Reading the interface between a minibinder and a putative pre-16S rRNA nuclease

The target was a putative pre-16S rRNA nuclease, or possibly one domain of it. Its binding site lay mostly on helices, with a short strand and neighboring loops, and mixed hydrophobic side chains with polar and charged ones.

Target sequence: MSDTHKPEPAEGTPPPRYLGLDVGTKRIGIAVSDELGLTAQPVMTLETRRNPREDLRSIARLARRHSVVGIVVGNPLHISGESSPRAAKVQAFAAELGELTGLPIHLWDERLTSREAHQILYEAGHARQEHKELVDQVAATLILQSFLDERGRAGVRLSDL

The binder was a 63-residue miniprotein that met this site mainly through one helix.

Starting sequence: QKKYVELTERYEDGKLVVTLVIEDLKGRLRRFTTEGMPPEETRRQRRYMRVLATVLRFINENQ

This is the structural model for those sequences.
Amino acid sequence: MSDTHKPEPAEGTPPPRYLGLDVGTKRIGIAVSDELGLTAQPVMTLETRRNPREDLRSIARLARRHSVVGIVVGNPLHISGESSPRAAKVQAFAAELGELTGLPIHLWDERLTSREAHQILYEAGHARQEHKELVDQVAATLILQSFLDERGRAGVRLSDL
Amino acid sequence: QKKYVELTERYEDGKLVVTLVIEDLKGRLRRFTTEGMPPEETRRQRRYMRVLATVLRFINENQ
């Protein structure tokens, strides 16, 4: 239990926090909402292991550390909206994570976030390909920020546009 | 040396206006604004600007 964890007071419940994931074959980008629940922040990039259960355990530990109430996972659909083999693998991973953590899993449309992640890094001065881990973290941050923004707007999803 | 980052959100005539000022690699200040944009584009740009500001602050804190 972190020293920042507070007992839930009758009136002052902390805003809910969420973990955001960009699940790839080699790397998982990870973001977390700030303590106000408004802004997504990069956390780290996890190199995937041969045993995916080790990845699940690492993410579960992060979810506990940040006291999150849910996990947002990017859903890598084709631009057309059709499922893909990658999307199926990510969805299975997310389902296992939900079983392991007992937390709600929010699959979130990420069809447009890759272009935005690259543009953000270009504007931040990181156009070099050697910063792959940072790209993954920015992608996770974009996914999570989209979720936080839509939750505040009564749940309008990017896929409905 | 930490690079400059300032994100402001305000309402003008009942419309949300988001402005981001950042320092690029050459030390020049760059300004982005949603002034004059339709509401849907303002929402998209706000998300972009918030994440860009967050990324720059993250880089500033981890150098």
């Amino acid at each position: 239990m972190s020293d920042t964890h507070k007992p839930e007071p009758a009136e002052g419940t902390p805003p809910p926090r969420y973990l955001g994931l960009d699940v790839g074959t080699k790397r998982i980008g990870i973001a977390v909402s700030d303590e106000l629940g408004l802004t997504a922040q990069p956390v780290m990039t996890l190199e995937t292991r041969r045993n995916p259960r080790e990845d699940l355990r690492s993410i579960a530990r992060l979810a506990r550390r940040h006291s999150v109430v849910g996990i947002v996972v990017g859903n890598p659909l084709h631009i057309s909206g059709e499922s893909s083999p990658r999307a199926a693998k990510v969805q299975a991973f997310a389902a296992e994570l939900g079983e392991l953590t007992g937390l709600p899993i929010h699959l979130w449309d990420e069809r447009l976030t890759s272009r935005e992640a690259h543009q953000i890094l270009y504007e931040a001065g990181h156009a070099r390909q050697e910063h792959k881990e940072l790209v993954d973290q920015v992608a996770a941050t974009l996914i999570l920020q989209s979720f936080l923004d839509e939750r505040g707007r009564a749940g309008v999803r990017l896929s409905d546009l | 040396q930490k690079k400059y980052v300032e994100l402001t959100e305000r309402y003008e005539d009942g419309k949300l206006v988001v402005t981001l000022v950042i320092e690029d690699l050459k030390g020049r200040l760059r300004r982005f604004t949603t002034e004059g944009m339709p509401p849907e584009e303002t929402r998209r740009q706000r998300r972009y600007m918030r994440v860009l500001a967050t990324v720059l602050r993250f880089i500033n804190e981890n150098q």

Each mutant was compared with the working design, meaning the best sequence up to that point. Every structure here was computed, and every gain, loss or tie was a calculated estimate rather than a measurement. Changed residues always belong to the binder, and the partners they contact belong to the target.

1. The p.Leu52Trp change was predicted to compromise affinity for the target. Leu52, on the binder's helix, had rested against the target's Ile120, Glu123 and Ala124. With tryptophan there, the binder could not be placed reliably, so the new contacts were unknown. The double ring may simply have been too bulky for the space.

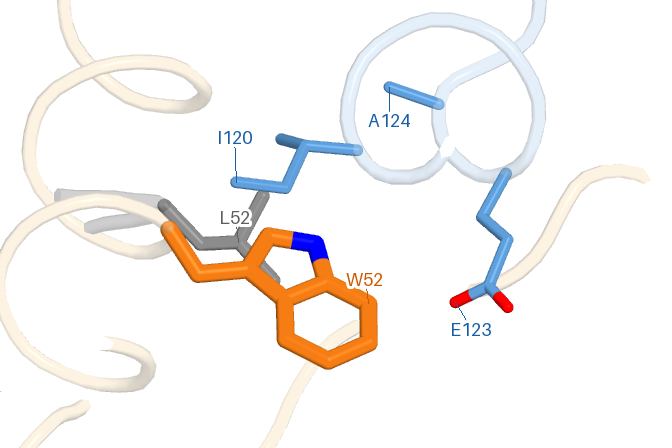
The p.Leu52Trp change beside target Ile120, Glu123 and Ala124, with the old side chain in gray, the new one in orange and target residues in blue. The close-ups each come from a single predicted structure, whose polar contacts are dashed; the text goes by what most predictions agree on, which may be fewer bonds.

2. By the model's reckoning, the p.Arg47His mutant was a weaker binder than the working design. Arg47, also on the helix, had formed a salt bridge with the target's Glu116, lain against Gln145 and Ser146, and hydrogen-bonded to Ser146. No trustworthy arrangement emerged for the mutant. Histidine is shorter and usually uncharged, which could make it a poor substitute near acidic residues.

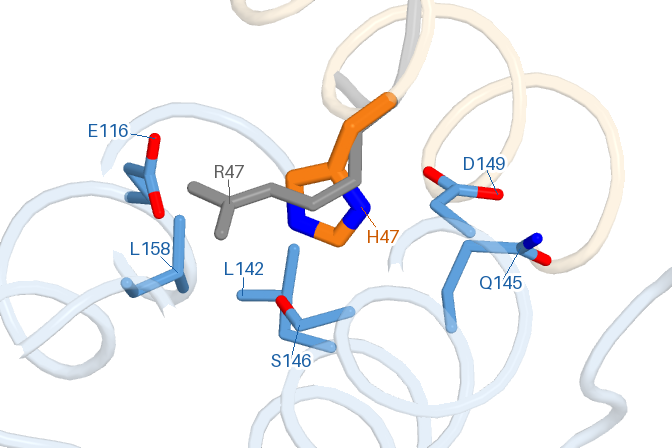
The p.Arg47His mutant overlaid on the earlier design's pose, near target Glu116, Gln145, Ser146 and Asp149.

3. Under p.Leu52Phe, predicted affinity held roughly steady. The ring kept leucine's contacts with the target's Ile120 and Ala124 and traded Glu123 for Leu121, while binder Val55 picked up target Gln137. This spot apparently had room for a hydrophobic ring smaller than tryptophan's, but gave no clear reward for it. The starting sequence remained the working design.

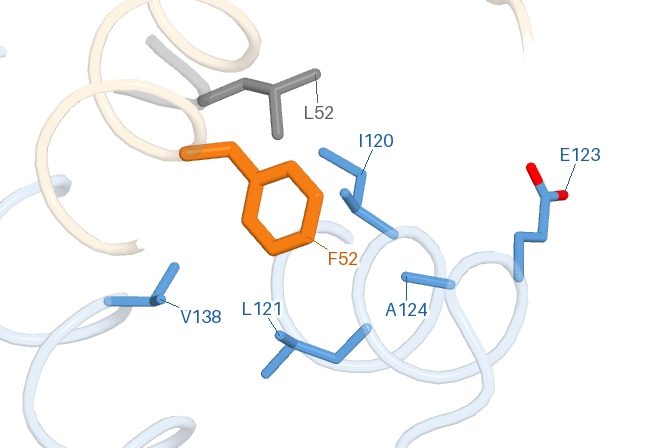
The p.Leu52Phe change among target Ile120, Leu121, Glu123 and Ala124.

4. The p.Phe32Lys change boosted predicted affinity. On the binder's third strand, Phe32 had only grazed the target's Glu123, whereas lysine formed a salt bridge with it. Giving that carboxylate a positive partner in place of a little-used ring was the likely benefit. Lys32 was carried forward.

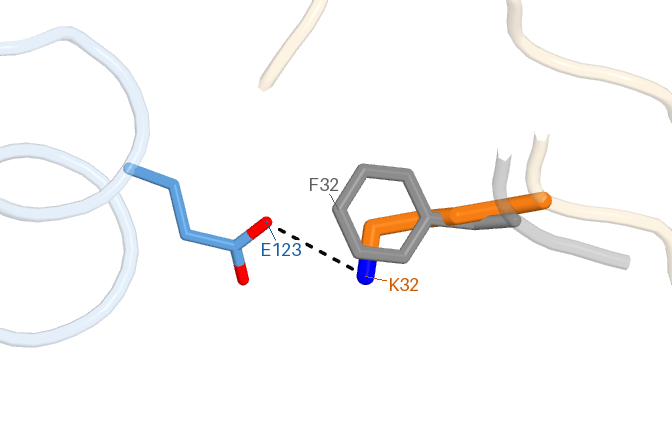
The p.Phe32Lys change next to target Glu123.

5. The p.Thr54Ala mutant was modelled as a stronger binder than the working design. On the helix, Thr54 had pressed against the target's Gln41, while alanine only brushed Ala40, Gln41 and Pro42. Binder Phe58 now reached target Val43, and binder Arg50 settled against Thr39 and Gln145, although hydrogen bonds from Arg47 to Ser146 and from Arg50 to Thr39 disappeared. A smaller side chain perhaps let the helix sit more snugly along the target's strand. Ala54 was kept.

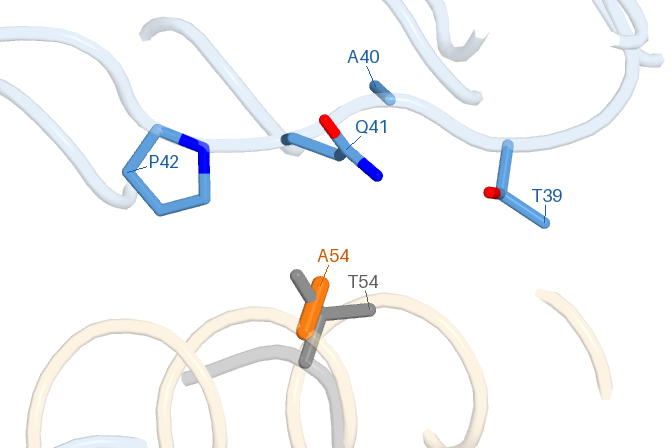
The p.Thr54Ala change facing target Thr39, Ala40, Gln41 and Pro42.

6. Under p.Arg47Met, p.Arg50Ala and p.Ile59Leu together, computed affinity went down sharply. Met47 stayed against the target's Gln145 and Ser146 but lost the salt bridge to Glu116. Ala50 barely reached Gln145, giving up arginine's bridge to Asp149, its contact with Thr39 and its hydrogen bond to the Leu38 backbone. Farther along the helix, Leu59 kept His126 and added Leu134, and the binder as a whole shifted. Removing positive charges from an acidic surface was a plausible cause, though no single change could be blamed.

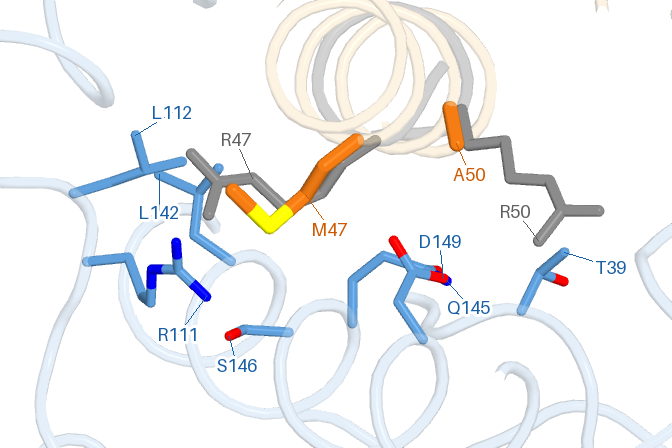
The p.Arg47Met and p.Arg50Ala changes near target Thr39, Gln145, Ser146 and Asp149.

7. Combining p.Arg46Pro, p.Arg47Tyr and p.Val51Lys severely compromised predicted affinity. Arg46 had held no steady target contact, Arg47 had paired with Glu116, and Val51 had nestled among Ile120, Thr141, Leu142 and Gln145. The mutant had no dependable placement, and each change was suspect: proline disrupts helices, tyrosine cannot replace a salt bridge, and lysine brings a charge into largely hydrophobic surroundings.

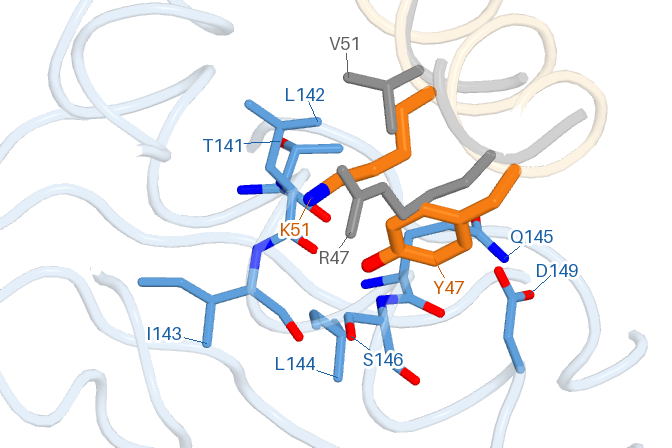
The p.Val51Lys and p.Arg47Tyr changes overlaid on the earlier design's pose, with target Thr141, Leu142, Gln145 and Ser146.

8. By the model's reckoning, the mutant carrying p.Leu25His, p.Tyr48Glu and p.Ile59Tyr was a far weaker binder than the working design. In a binder loop, His25 lost leucine's contact with the target's Gly125. On the helix, Tyr48 had covered Gln119, Ile120 and Glu123 and hydrogen-bonded to Glu123, whereas Glu48 merely sat near the like-charged Glu116. Tyr59 retained His126 and added Leu134. Lost packing and repulsion at position 48 offered a reasonable explanation, but that change was never tested alone.

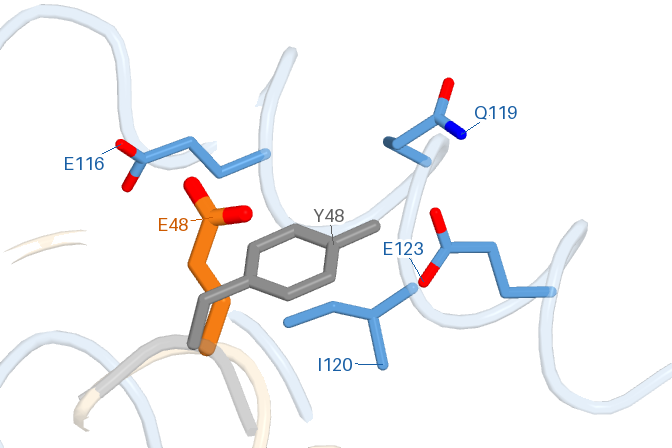
The p.Tyr48Glu change beside target Glu116, Gln119, Ile120 and Glu123.

9. Under p.Leu52Glu, expected affinity fell steeply. Leucine had lain against the target's Ile120 and Glu123. Glutamate still touched Ile120 but put its negative charge close to that of Glu123. Binder Arg47 also lost its salt bridge, and binder Tyr48 left Gln119 and Ile120 for a hydrogen bond to Glu116. New contacts from binder Lys2 evidently did not compensate. Taken with the earlier mutants, this suggested that position 52 needed a hydrophobic side chain of moderate size.

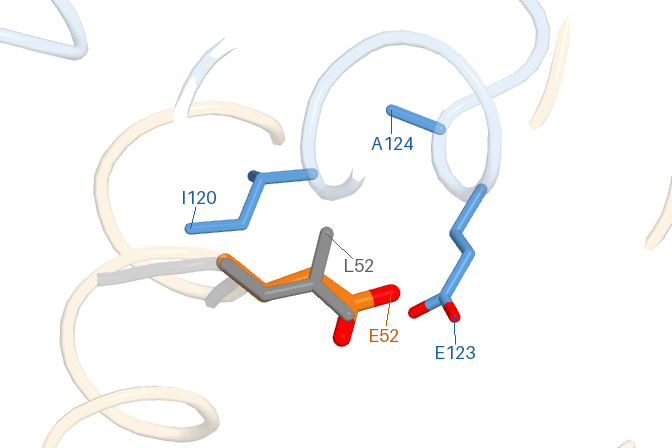
The p.Leu52Glu change with target Ile120, Glu123 and Ala124.

10. The p.Arg47His change, now made alongside Lys32 and Ala54, greatly compromised predicted affinity. This time histidine could be placed: it touched the target's Leu142, Gln145 and Ser146 and hydrogen-bonded to Asp149, but the salt bridge to Glu116 was gone. Arginine's charge and reach seemed to be worth more than those replacement contacts.

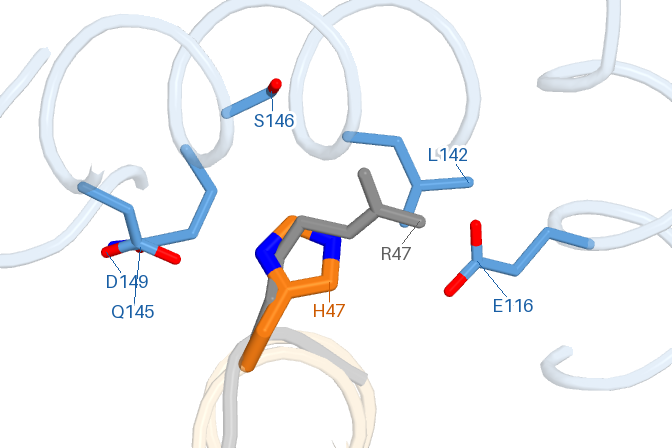
The p.Arg47His change among target Glu116, Leu142, Gln145, Ser146 and Asp149.

11. The p.Val55Leu mutant was computed to be a weaker binder than the working design. Val55, on the helix, had fitted against the target's Ile120 and Val138. Leucine kept Val138 but exchanged Ile120 for Leu121 and Ala124. These contacts did not explain the decline, although the longer side chain may have matched the surface less well.

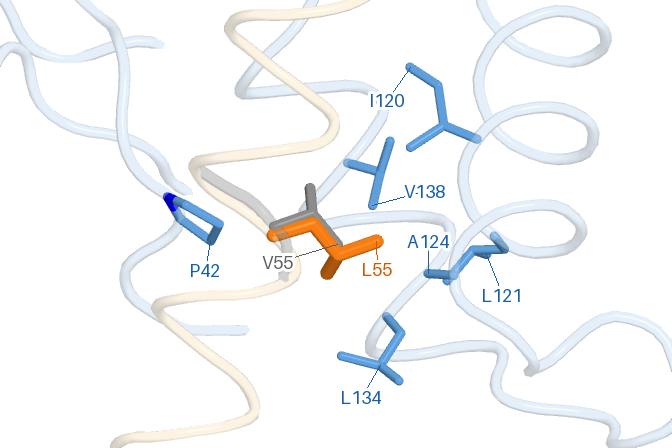
The p.Val55Leu change near target Ile120, Leu121, Ala124 and Val138.

12. Under p.Tyr48Ile, p.Arg50Ile and p.Ile59Glu, predicted affinity went up. Ile48 lay against the target's Glu116 and Ile120. Ile50 kept Thr39 and Gln145 while surrendering arginine's bonds to Asp149 and the Leu38 backbone, and Glu59 added a hydrogen bond to the existing contact with His126. The binder's remaining arginines rearranged, with Arg44 taking over Glu116 from Arg47, and both Arg46 and Arg47 pairing with Asp149. The target's acidic residues thus still had partners, which may be why Arg50 could be spared. All three changes were carried forward, their individual contributions unresolved.

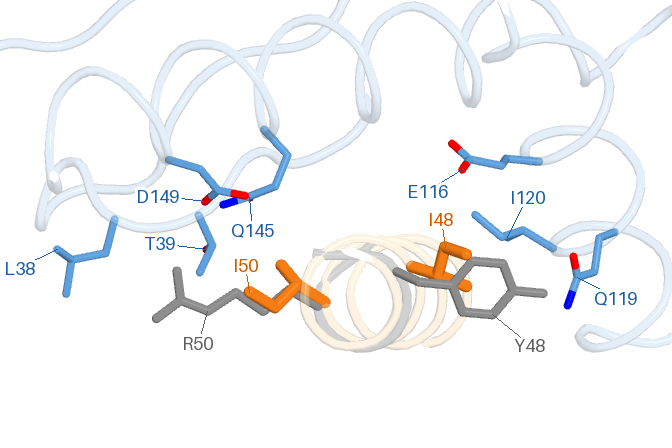
The p.Tyr48Ile and p.Arg50Ile changes with target Thr39, Glu116, Ile120, Gln145 and Asp149.

13. The p.Phe58Ser change lowered modelled affinity. Near the end of the binder's helix, Phe58 had covered Pro42 and Val43 on the target's strand, while serine scarcely reached Pro42. A small polar side chain probably left that hydrophobic patch exposed, and a new contact between binder Arg47 and target Leu142 did not make up the difference.

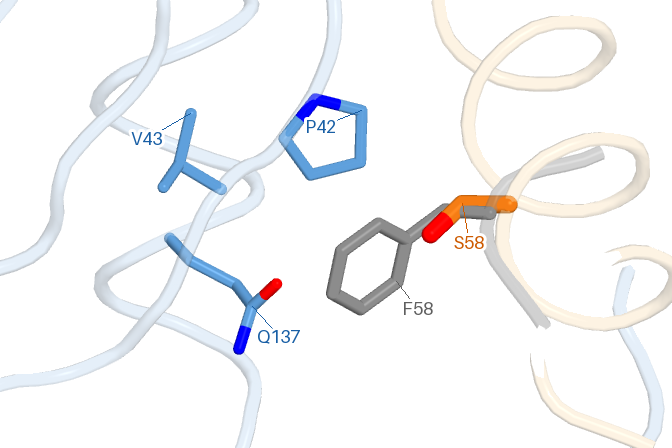
The p.Phe58Ser change beside target Pro42, Val43 and Gln137.

14. By the model's reckoning, the p.Glu59Tyr mutant was a much weaker binder than the working design. Glutamate had touched and hydrogen-bonded to His126 in a target loop, whereas tyrosine lay against Leu134. The binder shifted, losing the salt bridge from its Arg46 to Asp149 and the contact from its Leu52 to Glu123. The bulky ring may have both removed a polar anchor and unsettled the rest of the helix.

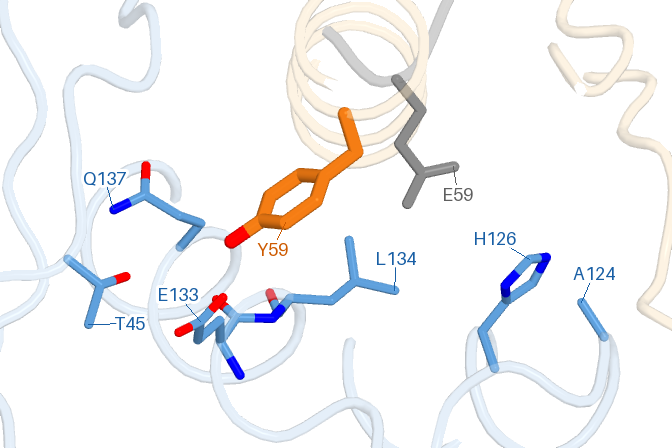
The p.Glu59Tyr change near target His126, Glu133, Leu134 and Gln137.

15. Under p.Ile22Gln, computed affinity stayed about level. Ile22, on the binder's second strand, had made only glancing contact with the target's Glu123, and glutamine hydrogen-bonded to that residue's backbone. Such a bond may gain little when it replaces bonds to water. The working design kept Ile22.

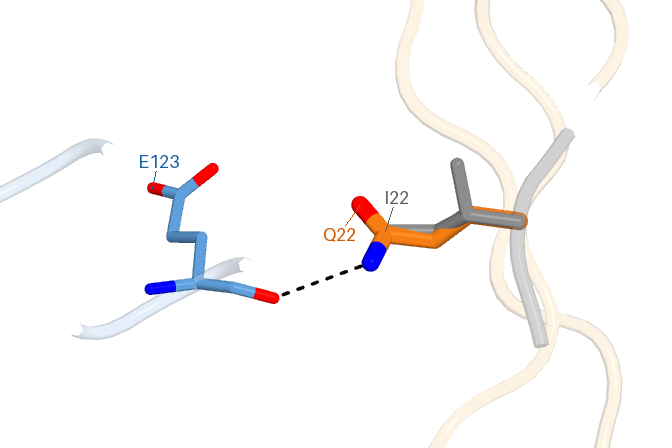
The p.Ile22Gln change next to target Glu123.

16. Together, p.Ile22Tyr, p.Arg47Gln and p.Ile50Ser badly compromised predicted affinity. Tyr22, like isoleucine, only skimmed the target's Glu123. Gln47 kept Ser146, lost Gln145 and reduced the salt bridge with Asp149 to a hydrogen bond, while binder Arg46 lost its own bridge to Asp149. Ser50 hardly reached Thr39 and Gln145. Lost charge pairing and thinner packing could both have contributed, but their effects could not be separated.

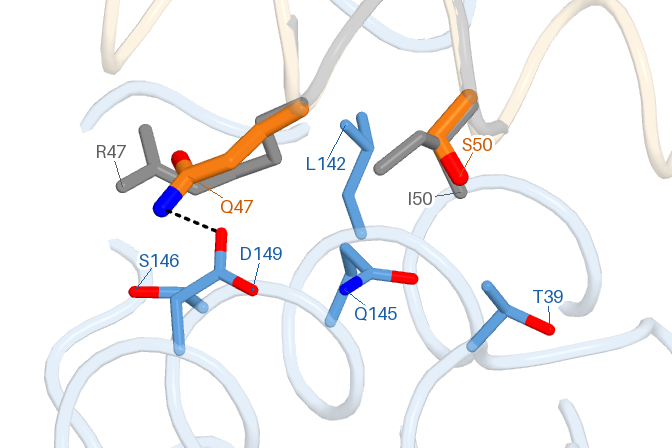
The p.Arg47Gln and p.Ile50Ser changes with target Thr39, Gln145, Ser146 and Asp149.

The best design overall was mutant 12, which carried p.Phe32Lys, p.Tyr48Ile, p.Arg50Ile, p.Thr54Ala and p.Ile59Glu. It was predicted to bind far better than the starting sequence, and its interface was modelled with confidence.

Final sequence: QKKYVELTERYEDGKLVVTLVIEDLKGRLRRKTTEGMPPEETRRQRRIMIVLAAVLRFENENQ

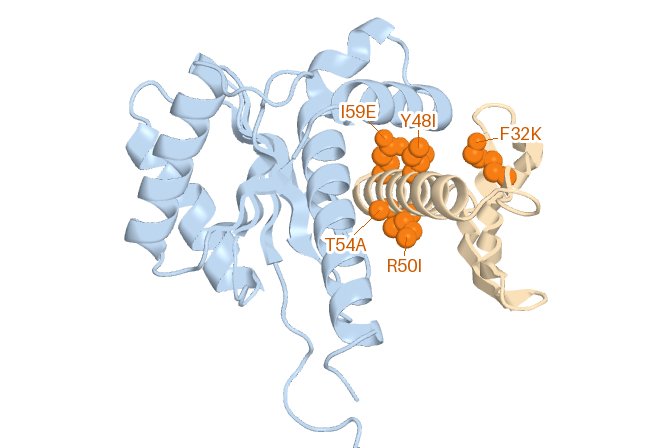
The whole final complex, with the target in pale blue, the binder in pale orange and side chains that differ from the start as orange spheres.

The predictions favored a helix with a closely fitted hydrophobic face. Binder Ile48, Val51, Leu52, Val55 and Leu56 covered the target patch around Ile120, Ala124, Val138 and Leu142. Leucine or phenylalanine served at position 52, and valine did better than leucine at 55. Along the target's strand, the preference was for a small alanine at binder position 54 and a large hydrophobic ring at 58.

Around that face, the predictions favored positive side chains opposite the target's acids: binder Lys32 for Glu123, Arg44 for Glu116, and Arg46 and Arg47 for Asp149. Every mutant that replaced Arg47 fared worse, though only histidine was tested alone. Binder Ile48, Ile50 and Glu59 were favored as a set, with the glutamate supplying a hydrogen bond to target His126.

The changes to avoid, by the same estimates, were tryptophan or glutamate at binder position 52, serine at 58 and tyrosine at 59. Glutamate at 48, lysine at 51 and proline within the helix also looked risky, although each appeared only in combination with other changes.